# Substitutions in an antibody Fv against a halobacterial PRC-barrel protein

Target, a PRC-barrel domain containing protein from Halobacteria: MAATLTDDEVGKTVVDAEQKELGIVAKVDGGRAYVDPNPSVAEHVMAAVGWEGEDEEDYLVTEDMIASVGDEIVLQGDL

Starting Fv: VH: QVQLVQSGAEVKKPGASVKVSCKASGYTFTKFRMHWVRQAPGQGLEWMGYIWNDDNWAKYNEKFRGKATMTSDTSASTAYMELSSLRSDDTAVYYCARRGGGVYGFAYWGQGTTVTVSS VL: DIVMTQSPSTLSASVGDRVTITCKASQDAYQSLAWYQQKPGKAPKLLISDVTKLQSGVPSRFSGSGSGTEFTLTISSLQPDDFATYFCQQYRTLKYTFGQGTKLEIK

Computed backbone of the complex, before any changes:
């Protein structure tokens, strides 16, 4: 059932369950996607996933958060 | 305060290599990527790529793949960019840059390192 | 690749003028656009991020607007310190790209 992240995901858009664009995958390492947050939702993402925007550049999406991997990375919940 | 201090200007002959350093201070070095930007004389800005400072994973602009090699030394809070097989059209100012915290865009820039390649 | 095209390439203006610089993206860049000022021999200085977000320490006479594929930088009353080259930059994709620059010169 768990989605598998590979380097093929780099450059894909990450969306929540309601198709809200959250960011773009910048790197994949160890079953984690390092996501560049979409500027229009950065404050919202910061609150929802604990992104420390003033102190870090990216936030992490783990395979456990993912509903599907296709042309986009779709998360299980809305943010 | 966030500060990026680059190594000094270099004059090289064609075929040589050069390694530019960028020493960071005032923030947690591993929490931000280091970006590199080129500006040829009288030209605009070109993004060359970035590096993750904790594991040395780099993403390159395709144009600079094979020309540039980016590395980081976390113990020294210093990022490096090496240019190999230098040609006269590699003459440019090379900047390191960091995105702003909570904002997008390069809020912090090194002072620039001029690399001149001449025979 | 998102190609950023600025207009005009050179702009002549006088102190006190209102000036506008335009940046067009070849694809939708949404809100992922920054503006920089660069003076000769100096690194670029970030003025505006996310189309409209003025950076700390940047005078309020600078403003940004636009979305999608067309963006503008406006200086409401030009000051002597504002004569410089201006660049836009998109960060919608992982391959960041800059406009070619607009040189703002004294008339």
């Amino acid at each position: 059932m768990a989605a598998t992240l590979t380097d093929d995901e780099v450059g894909k858009t990450v969306v929540d369950a309601e198709q809200k664009e959250l960011g773009i995958v910048a790197k994949v390492d160890g079953g984690r996607a390092y996501v560049d947050p979409n500027p229009s939702v950065a404050e919202h993402v910061m609150a929802a996933v604990g992104w420390e925007g003033e102190d870090e550049e990216d936030y992490l999406v783990t395979e456990d958060m993912i509903a599907s991997v296709g042309d986009e990375i779709v998360l299980q919940g809305d943010l | 305060q966030v500060q990026l201090v680059q190594s000094g200007a270099e004059v090289k002959k064609p075929g040589a290599s050069v390694k530019v350093s960028c020493k960071a201070s005032g923030y947690t070095f591993t929490k931000f990527r280091m970006h590199w930007v080129r500006q040829a004389p009288g030209q605009g800005l070109e993004w060359m790529g970035y590096i993750w400072n904790d594991d040395n994973w780099a993403k390159y602009n395709e144009k600079f793949r094979g020309k540039a090699t980016m590395t980081s030394d976390t113990s020294a809070s210093t990022a490096y960019m090496e240019l190999s097989s230098l040609r006269s059209d590699d003459t440019a100012v090379y900047y390191c840059a960091r995105r702003g915290g909570g904002v997008y865009g390069f809020a912090y820039w090194g002072q620039g390192t001029t690399v001149t390649v001449s025979s | 690749d998102i190609v950023m095209t600025q207009s005009p390439s050179t702009l002549s203006a006088s102190v006190g003028d209102r000036v506008t610089i335009t940046c067009k993206a070849s694809q939708d860049a949404y809100q992922s656009l920054a503006w920089y000022q660069q003076k000769p021999g100096k690194a670029p200085k970030l003025l505006i991020s996310d189309v409209t977000k003025l950076q700390s320490g940047v005078p309020s006479r600078f403003s940004g607007s636009g979305s999608g594929t067309e963006f503008t930088l406006t200086i409401s009353s030009l000051q002597p310190d504002d004569f410089a080259t201006y660049f836009c930059q998109q960060y919608r994709t992982l391959k960041y790209t800059f406009g070619q620059g607009t040189k703002l010169e004294i008339k």

The site includes strand residues Ile24, Ala26, Lys27, Tyr34 and Asp36, a loop around Pro39, and an acidic loop running from Glu54 to Asp58. Binder residues are marked VH or VL, and unmarked residues belong to the target. Numbering is sequential along each chain and follows no antibody scheme. All structures and binding outcomes here come from a predictive model and were not measured.

Each mutant is built from and compared with the template, the best design up to that point.

1. What does VH W52F, a smaller aromatic in CDR-H2, do to binding? It is predicted to be beneficial and is carried forward. VH Trp52 rests against Ala26 and Lys27. Phenylalanine keeps these contacts and also reaches Tyr34 and Asp58, while VH Asp54 gains a salt bridge to Lys27. The smaller ring probably fits this surface more closely.

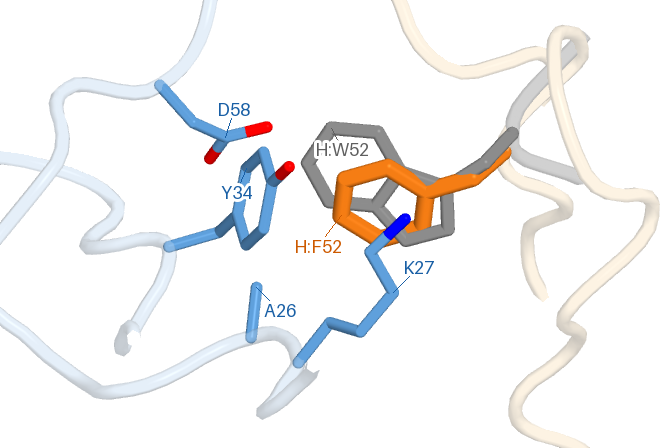
VH W52F beside Ala26, Lys27, Tyr34 and Asp58, with the old side chain in gray, the new one in orange and target residues in blue. Dashes in these pictures mark polar contacts in a single prediction; some don't hold up in repeat predictions, and the text doesn't count them.

2. How does an acid at the same position, VH F52D, compare? Predicted binding is much weaker. The ring that lies against Ala26, Lys27, Tyr34 and Asp58 is gone, and the mutant cannot be placed reliably on the target. Lost packing and a negative charge near Asp58 are plausible causes.

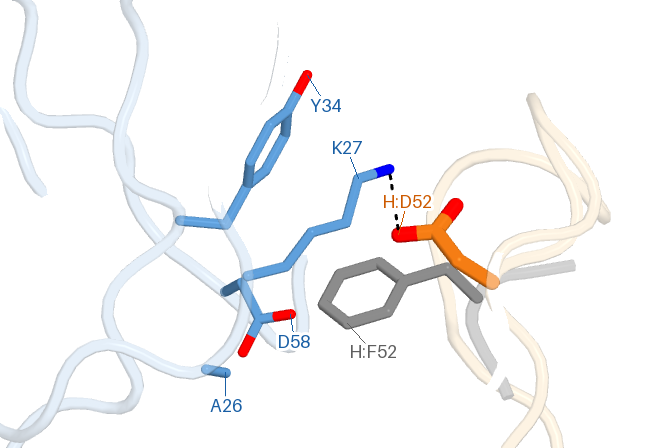
VH F52D with Ala26, Lys27, Tyr34 and Asp58.

3. What follows from VH Y50M, also in CDR-H2? The calculation disfavors it. VH Tyr50 lies against Ala26 and hydrogen-bonds to its backbone, whereas methionine finds no lasting contact. VH Phe52 also loses touch with Asp58, and VH Trp57 with Val10, suggesting that the tyrosine helps position its aromatic neighbors.

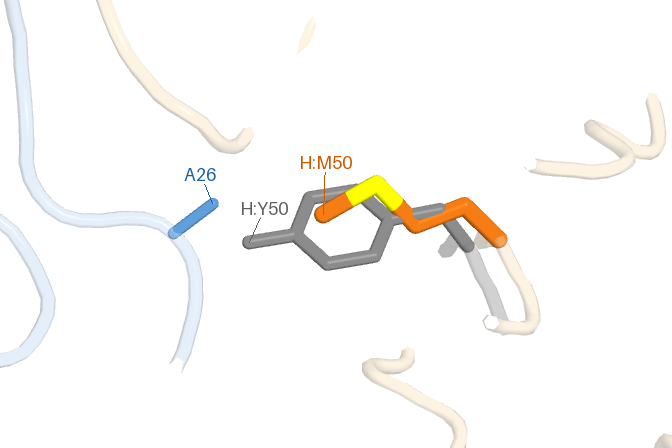
VH Y50M next to Ala26.

4. What is the effect of reversing a charge in CDR-L3 with VL R92E? Predicted binding is reduced. VL Arg92 forms a salt bridge with Glu21, and the substitution puts a carboxylate beside that acid. Trading attraction for repulsion is the likely cost.

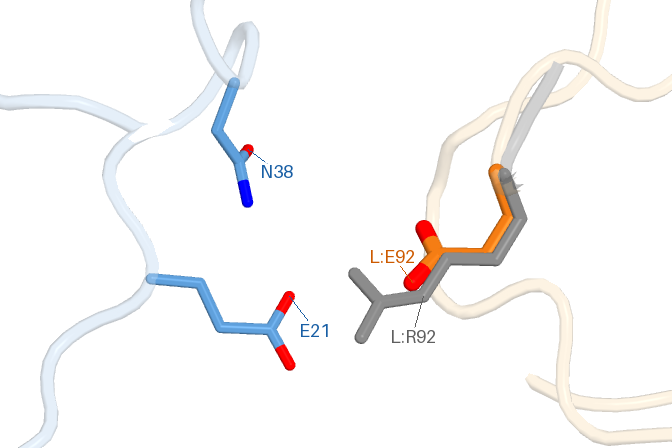
VL R92E with Glu21 and Asn38.

5. How does VH Y104H fare in CDR-H3? Predicted binding is improved, and this mutant becomes the template. VH Tyr104 sits against Pro37 and Pro39. Histidine stays on Pro39 and hydrogen-bonds to Asp36 and the Pro37 backbone. Its compact, polar ring appears to suit this spot, even though hydrogen bonds from VH Gly102 to Gly53 and from VL Tyr96 to Asp36 disappear.

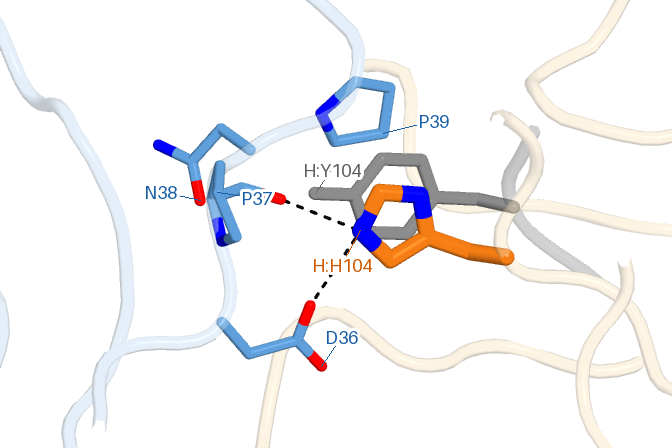
VH Y104H beside Asp36, Pro37, Asn38 and Pro39.

6. What happens when VH D55Q in CDR-H2 is paired with VH G101R in CDR-H3? The pair is predicted to be neutral, so the template stays. VH Gln55 replaces a salt bridge to Lys27 with a hydrogen bond and removes a like charge near Asp29. VH Arg101 forms a salt bridge to Glu56, where glycine only grazed the target's Asp55. Meanwhile, VH Phe32 loses its packing with that aspartate, and VH Arg33 its packing with Glu57. Gains and losses may cancel.

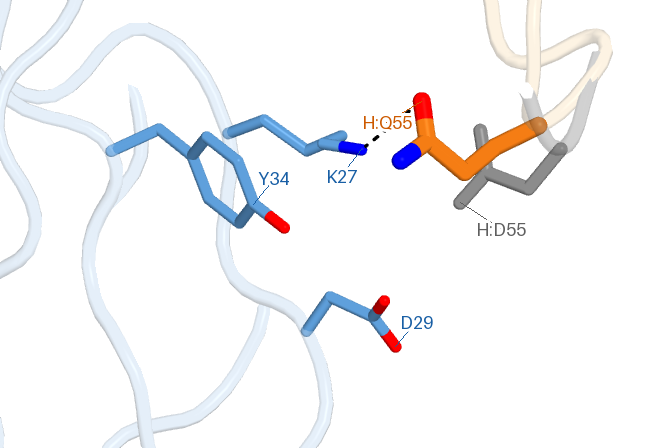
VH D55Q with Lys27, Asp29 and Tyr34.

7. What comes of combining VH R33Y in CDR-H1 with VH F52D? The result is predicted to be strongly deleterious. VH Arg33 forms salt bridges with Asp36, Glu57 and Asp58. Tyrosine still packs and hydrogen-bonds there but cannot balance their charge. VH Asp52 pairs with Lys27 while giving up Ala26, Tyr34 and Asp58, and the Fv shifts on the target. Because VH F52D is very costly alone, the share due to VH R33Y is unclear.

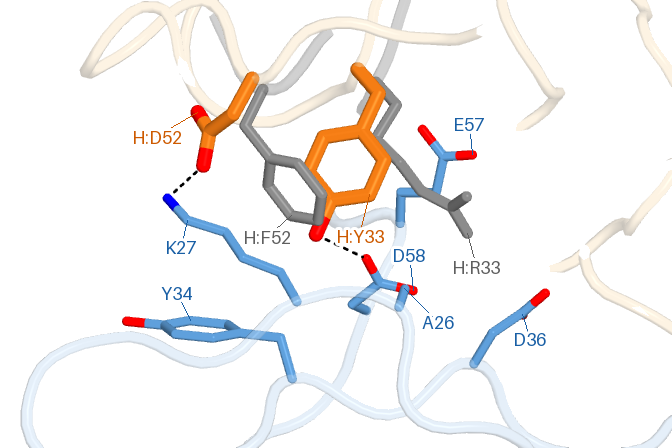
VH R33Y and VH F52D with Ala26, Lys27, Tyr34, Asp36, Glu57 and Asp58.

8. How does a different ring in CDR-H2, VH Y50H, perform? Predicted binding is greatly reduced. Like methionine, histidine keeps neither the packing nor the backbone hydrogen bond at Ala26, and VH Trp57 again leaves Val10. Tyrosine's reach and hydroxyl seem to matter, although the contacts do not explain why histidine costs more than methionine.

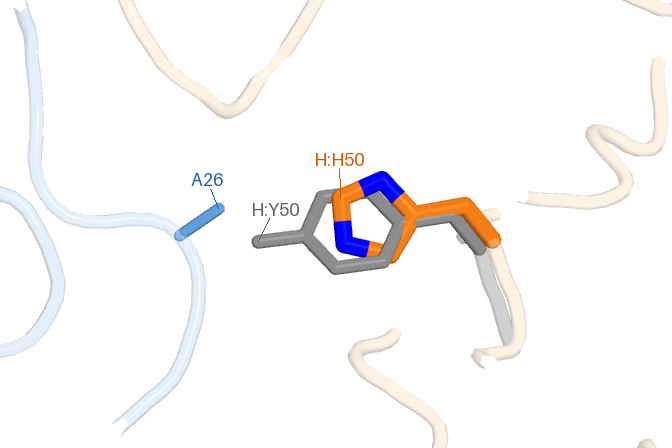
VH Y50H next to Ala26.

9. What do VH R99K and VH H104L do together in CDR-H3? Predicted binding is essentially unchanged, and neither is kept. Lysine preserves the arginine's salt bridge to Asp36 and its packing against Glu57. Leucine loses the histidine's contacts, but VH Val103 now meets Pro37 and Pro39, and VH Gly102 regains its backbone bond to Gly53. The loop may be compensating through these neighbors.

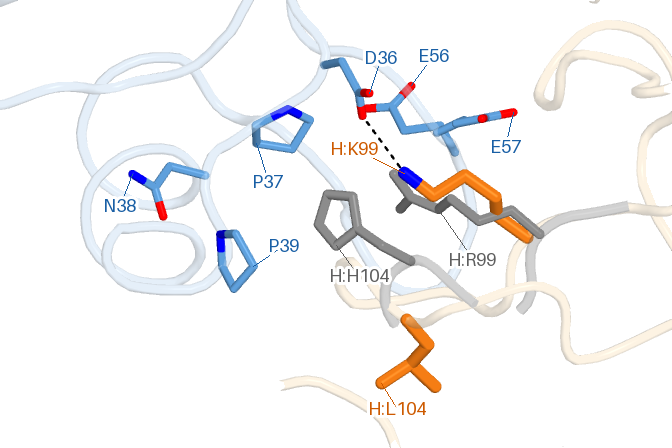
VH R99K and VH H104L with Asp36, Pro37, Pro39 and Glu57.

10. What does a branched aliphatic side chain, VH F52I, bring? The calculation strongly disfavors it. Of the phenylalanine's partners, isoleucine retains only Lys27. VH Tyr50 also loses its packing with Ala26, and VH Trp57 with Val10. Hydrophobicity alone appears insufficient, and the position seems to need a flat aromatic face.

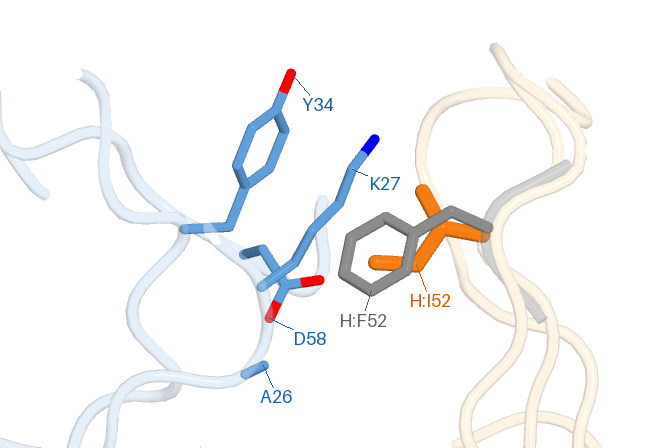
VH F52I with Ala26, Lys27, Tyr34 and Asp58.

11. How does CDR-H1 respond to VH K31Y plus VH R33Y? Predicted binding is far weaker. In the template, VH Lys31 pairs with Glu56, and VH Arg33 with Asp36, Glu57 and Asp58. The mutant has no dependable bound arrangement from which to read new contacts. Removing positive charge opposite so acidic a surface is a likely cause, though the substitutions cannot be separated.

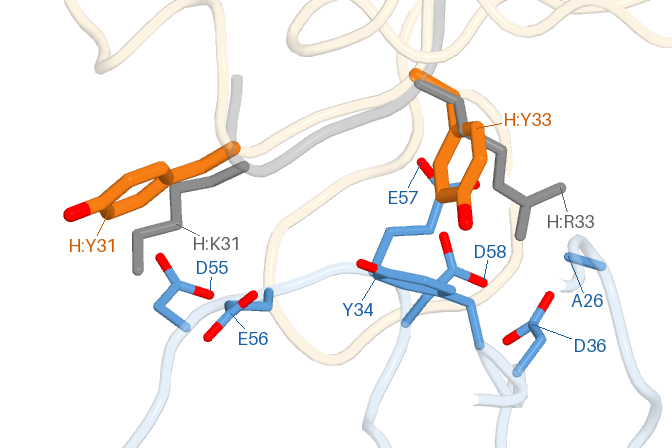
VH K31Y and VH R33Y laid onto the template's pose, with Asp36, Glu56, Glu57 and Asp58.

12. What results from VH R33Q together with VL L94Y in CDR-L3? This mutant is predicted to be highly deleterious. Glutamine lacks the charge behind the salt bridges of VH Arg33, and tyrosine adds bulk where VL Leu94 nestles against Val10, Gly11, Ile24 and Ala26. The modelled complex is too uncertain to interpret, and either change or both could be responsible.

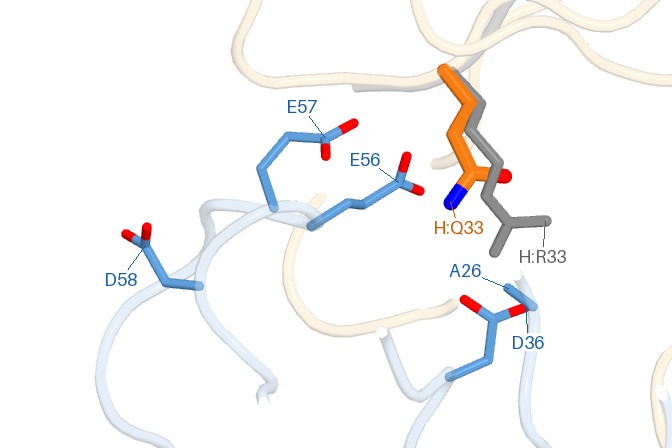
VH R33Q with Asp36, Glu56, Glu57 and Asp58.

13. What does VH K31N do on its own? It is predicted to be neutral and is not carried forward. Asparagine gives up the salt bridge to Glu56 but still lies against that residue, keeps the main-chain bond to Glu57, and adds a hydrogen bond to the backbone of the target's Asp55. Charge therefore seems dispensable here, which points toward VH R33Y or the bulk of VH Tyr31 as the problem in mutant 11.

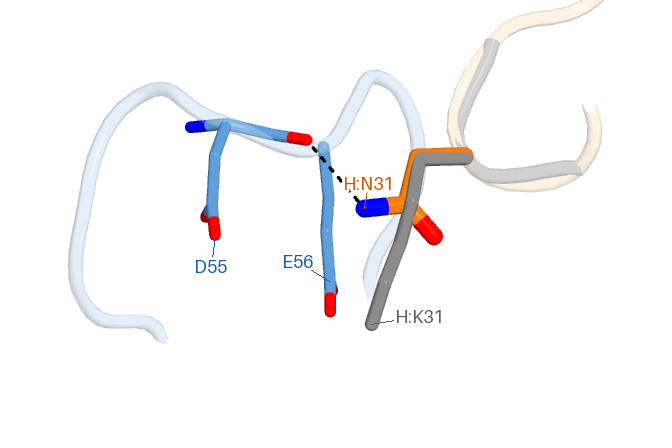
VH K31N beside the target's Asp55 and Glu56.

14. How do VH F32Y in CDR-H1 and VL Q31I in CDR-L1 fare together? The calculation favors the pair, and both enter the template. VL Gln31 only brushes Pro39, whereas isoleucine packs against its nonpolar ring, and VL Tyr30 gains a hydrogen bond to Ser40. VH Tyr32 stays on Glu56 and Glu57 but leaves the target's Asp55. VH His35 loses its bond to Glu57, and VH Phe52 its contact with Tyr34. Better packing around Pro39 may outweigh these losses, but neither substitution is tested alone.

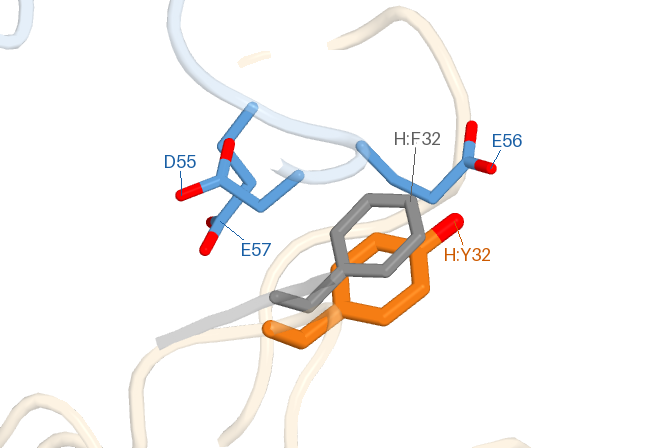
VH F32Y with the target's Asp55, Glu56 and Glu57.

15. What is the outcome of VH Y50F combined with VH R99M? Predicted binding is weaker. Without the hydroxyl, VH Phe50 loses the backbone hydrogen bond and scarcely reaches Ala26. VH Met99 gives up the arginine's salt bridges to Asp36 and Glu57. Elsewhere, VH Phe52 regains Tyr34 and Asp58, and CDR-H1 trades packing and a backbone bond at Glu56 for a salt bridge. The polar contacts lost at the substituted positions probably account for the decline, in unknown proportions.

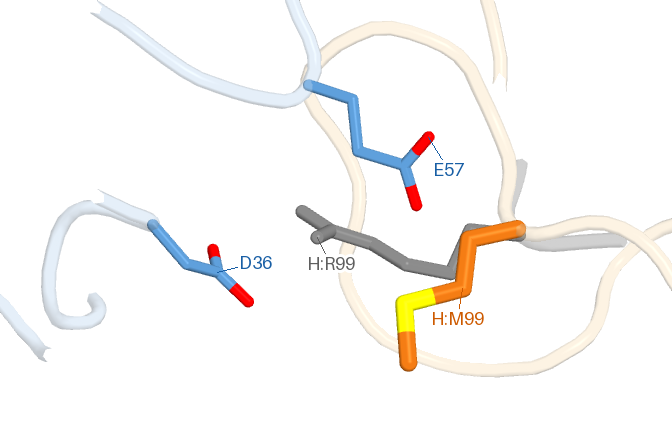
VH R99M with Asp36 and Glu57.

The best design is mutant 14, which carries VH F32Y, VH W52F, VH Y104H and VL Q31I. Its predicted binding is much stronger than that of the starting Fv, and its interface is modelled with confidence.

Final sequence: VH: QVQLVQSGAEVKKPGASVKVSCKASGYTFTKYRMHWVRQAPGQGLEWMGYIFNDDNWAKYNEKFRGKATMTSDTSASTAYMELSSLRSDDTAVYYCARRGGGVHGFAYWGQGTTVTVSS VL: DIVMTQSPSTLSASVGDRVTITCKASQDAYISLAWYQQKPGKAPKLLISDVTKLQSGVPSRFSGSGSGTEFTLTISSLQPDDFATYFCQQYRTLKYTFGQGTKLEIK

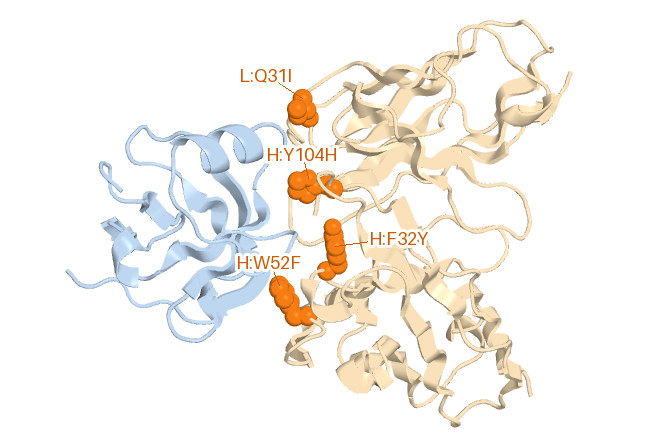
The final complex, with the target in pale blue, the Fv in pale orange and side chains that differ from the start as orange spheres.

Against this target, the predictions favor positive charge facing the acids: arginine at VH 33 for Asp36, Glu57 and Asp58, arginine or possibly lysine at VH 99, and arginine at VL 92 for Glu21. The evidence for the two VH positions comes only from paired substitutions. Charge does not help everywhere, since VH 31 accepts asparagine and the mutant carrying VH Arg101 brings no net gain.

Over Ala26 and Lys27, they favor tyrosine at VH 50 and phenylalanine at VH 52, with VH Trp57 and VL Leu94 covering the nonpolar patch around Val10. Near Pro39, they favor histidine over tyrosine at VH 104, and isoleucine at VL 31 when accompanied by VH Tyr32 on the acidic loop. They disfavor aspartate or isoleucine at VH 52, replacing the tyrosine at VH 50, an acid opposite Glu21, and every tested combination that removes the charge from VH 33 or VH 99.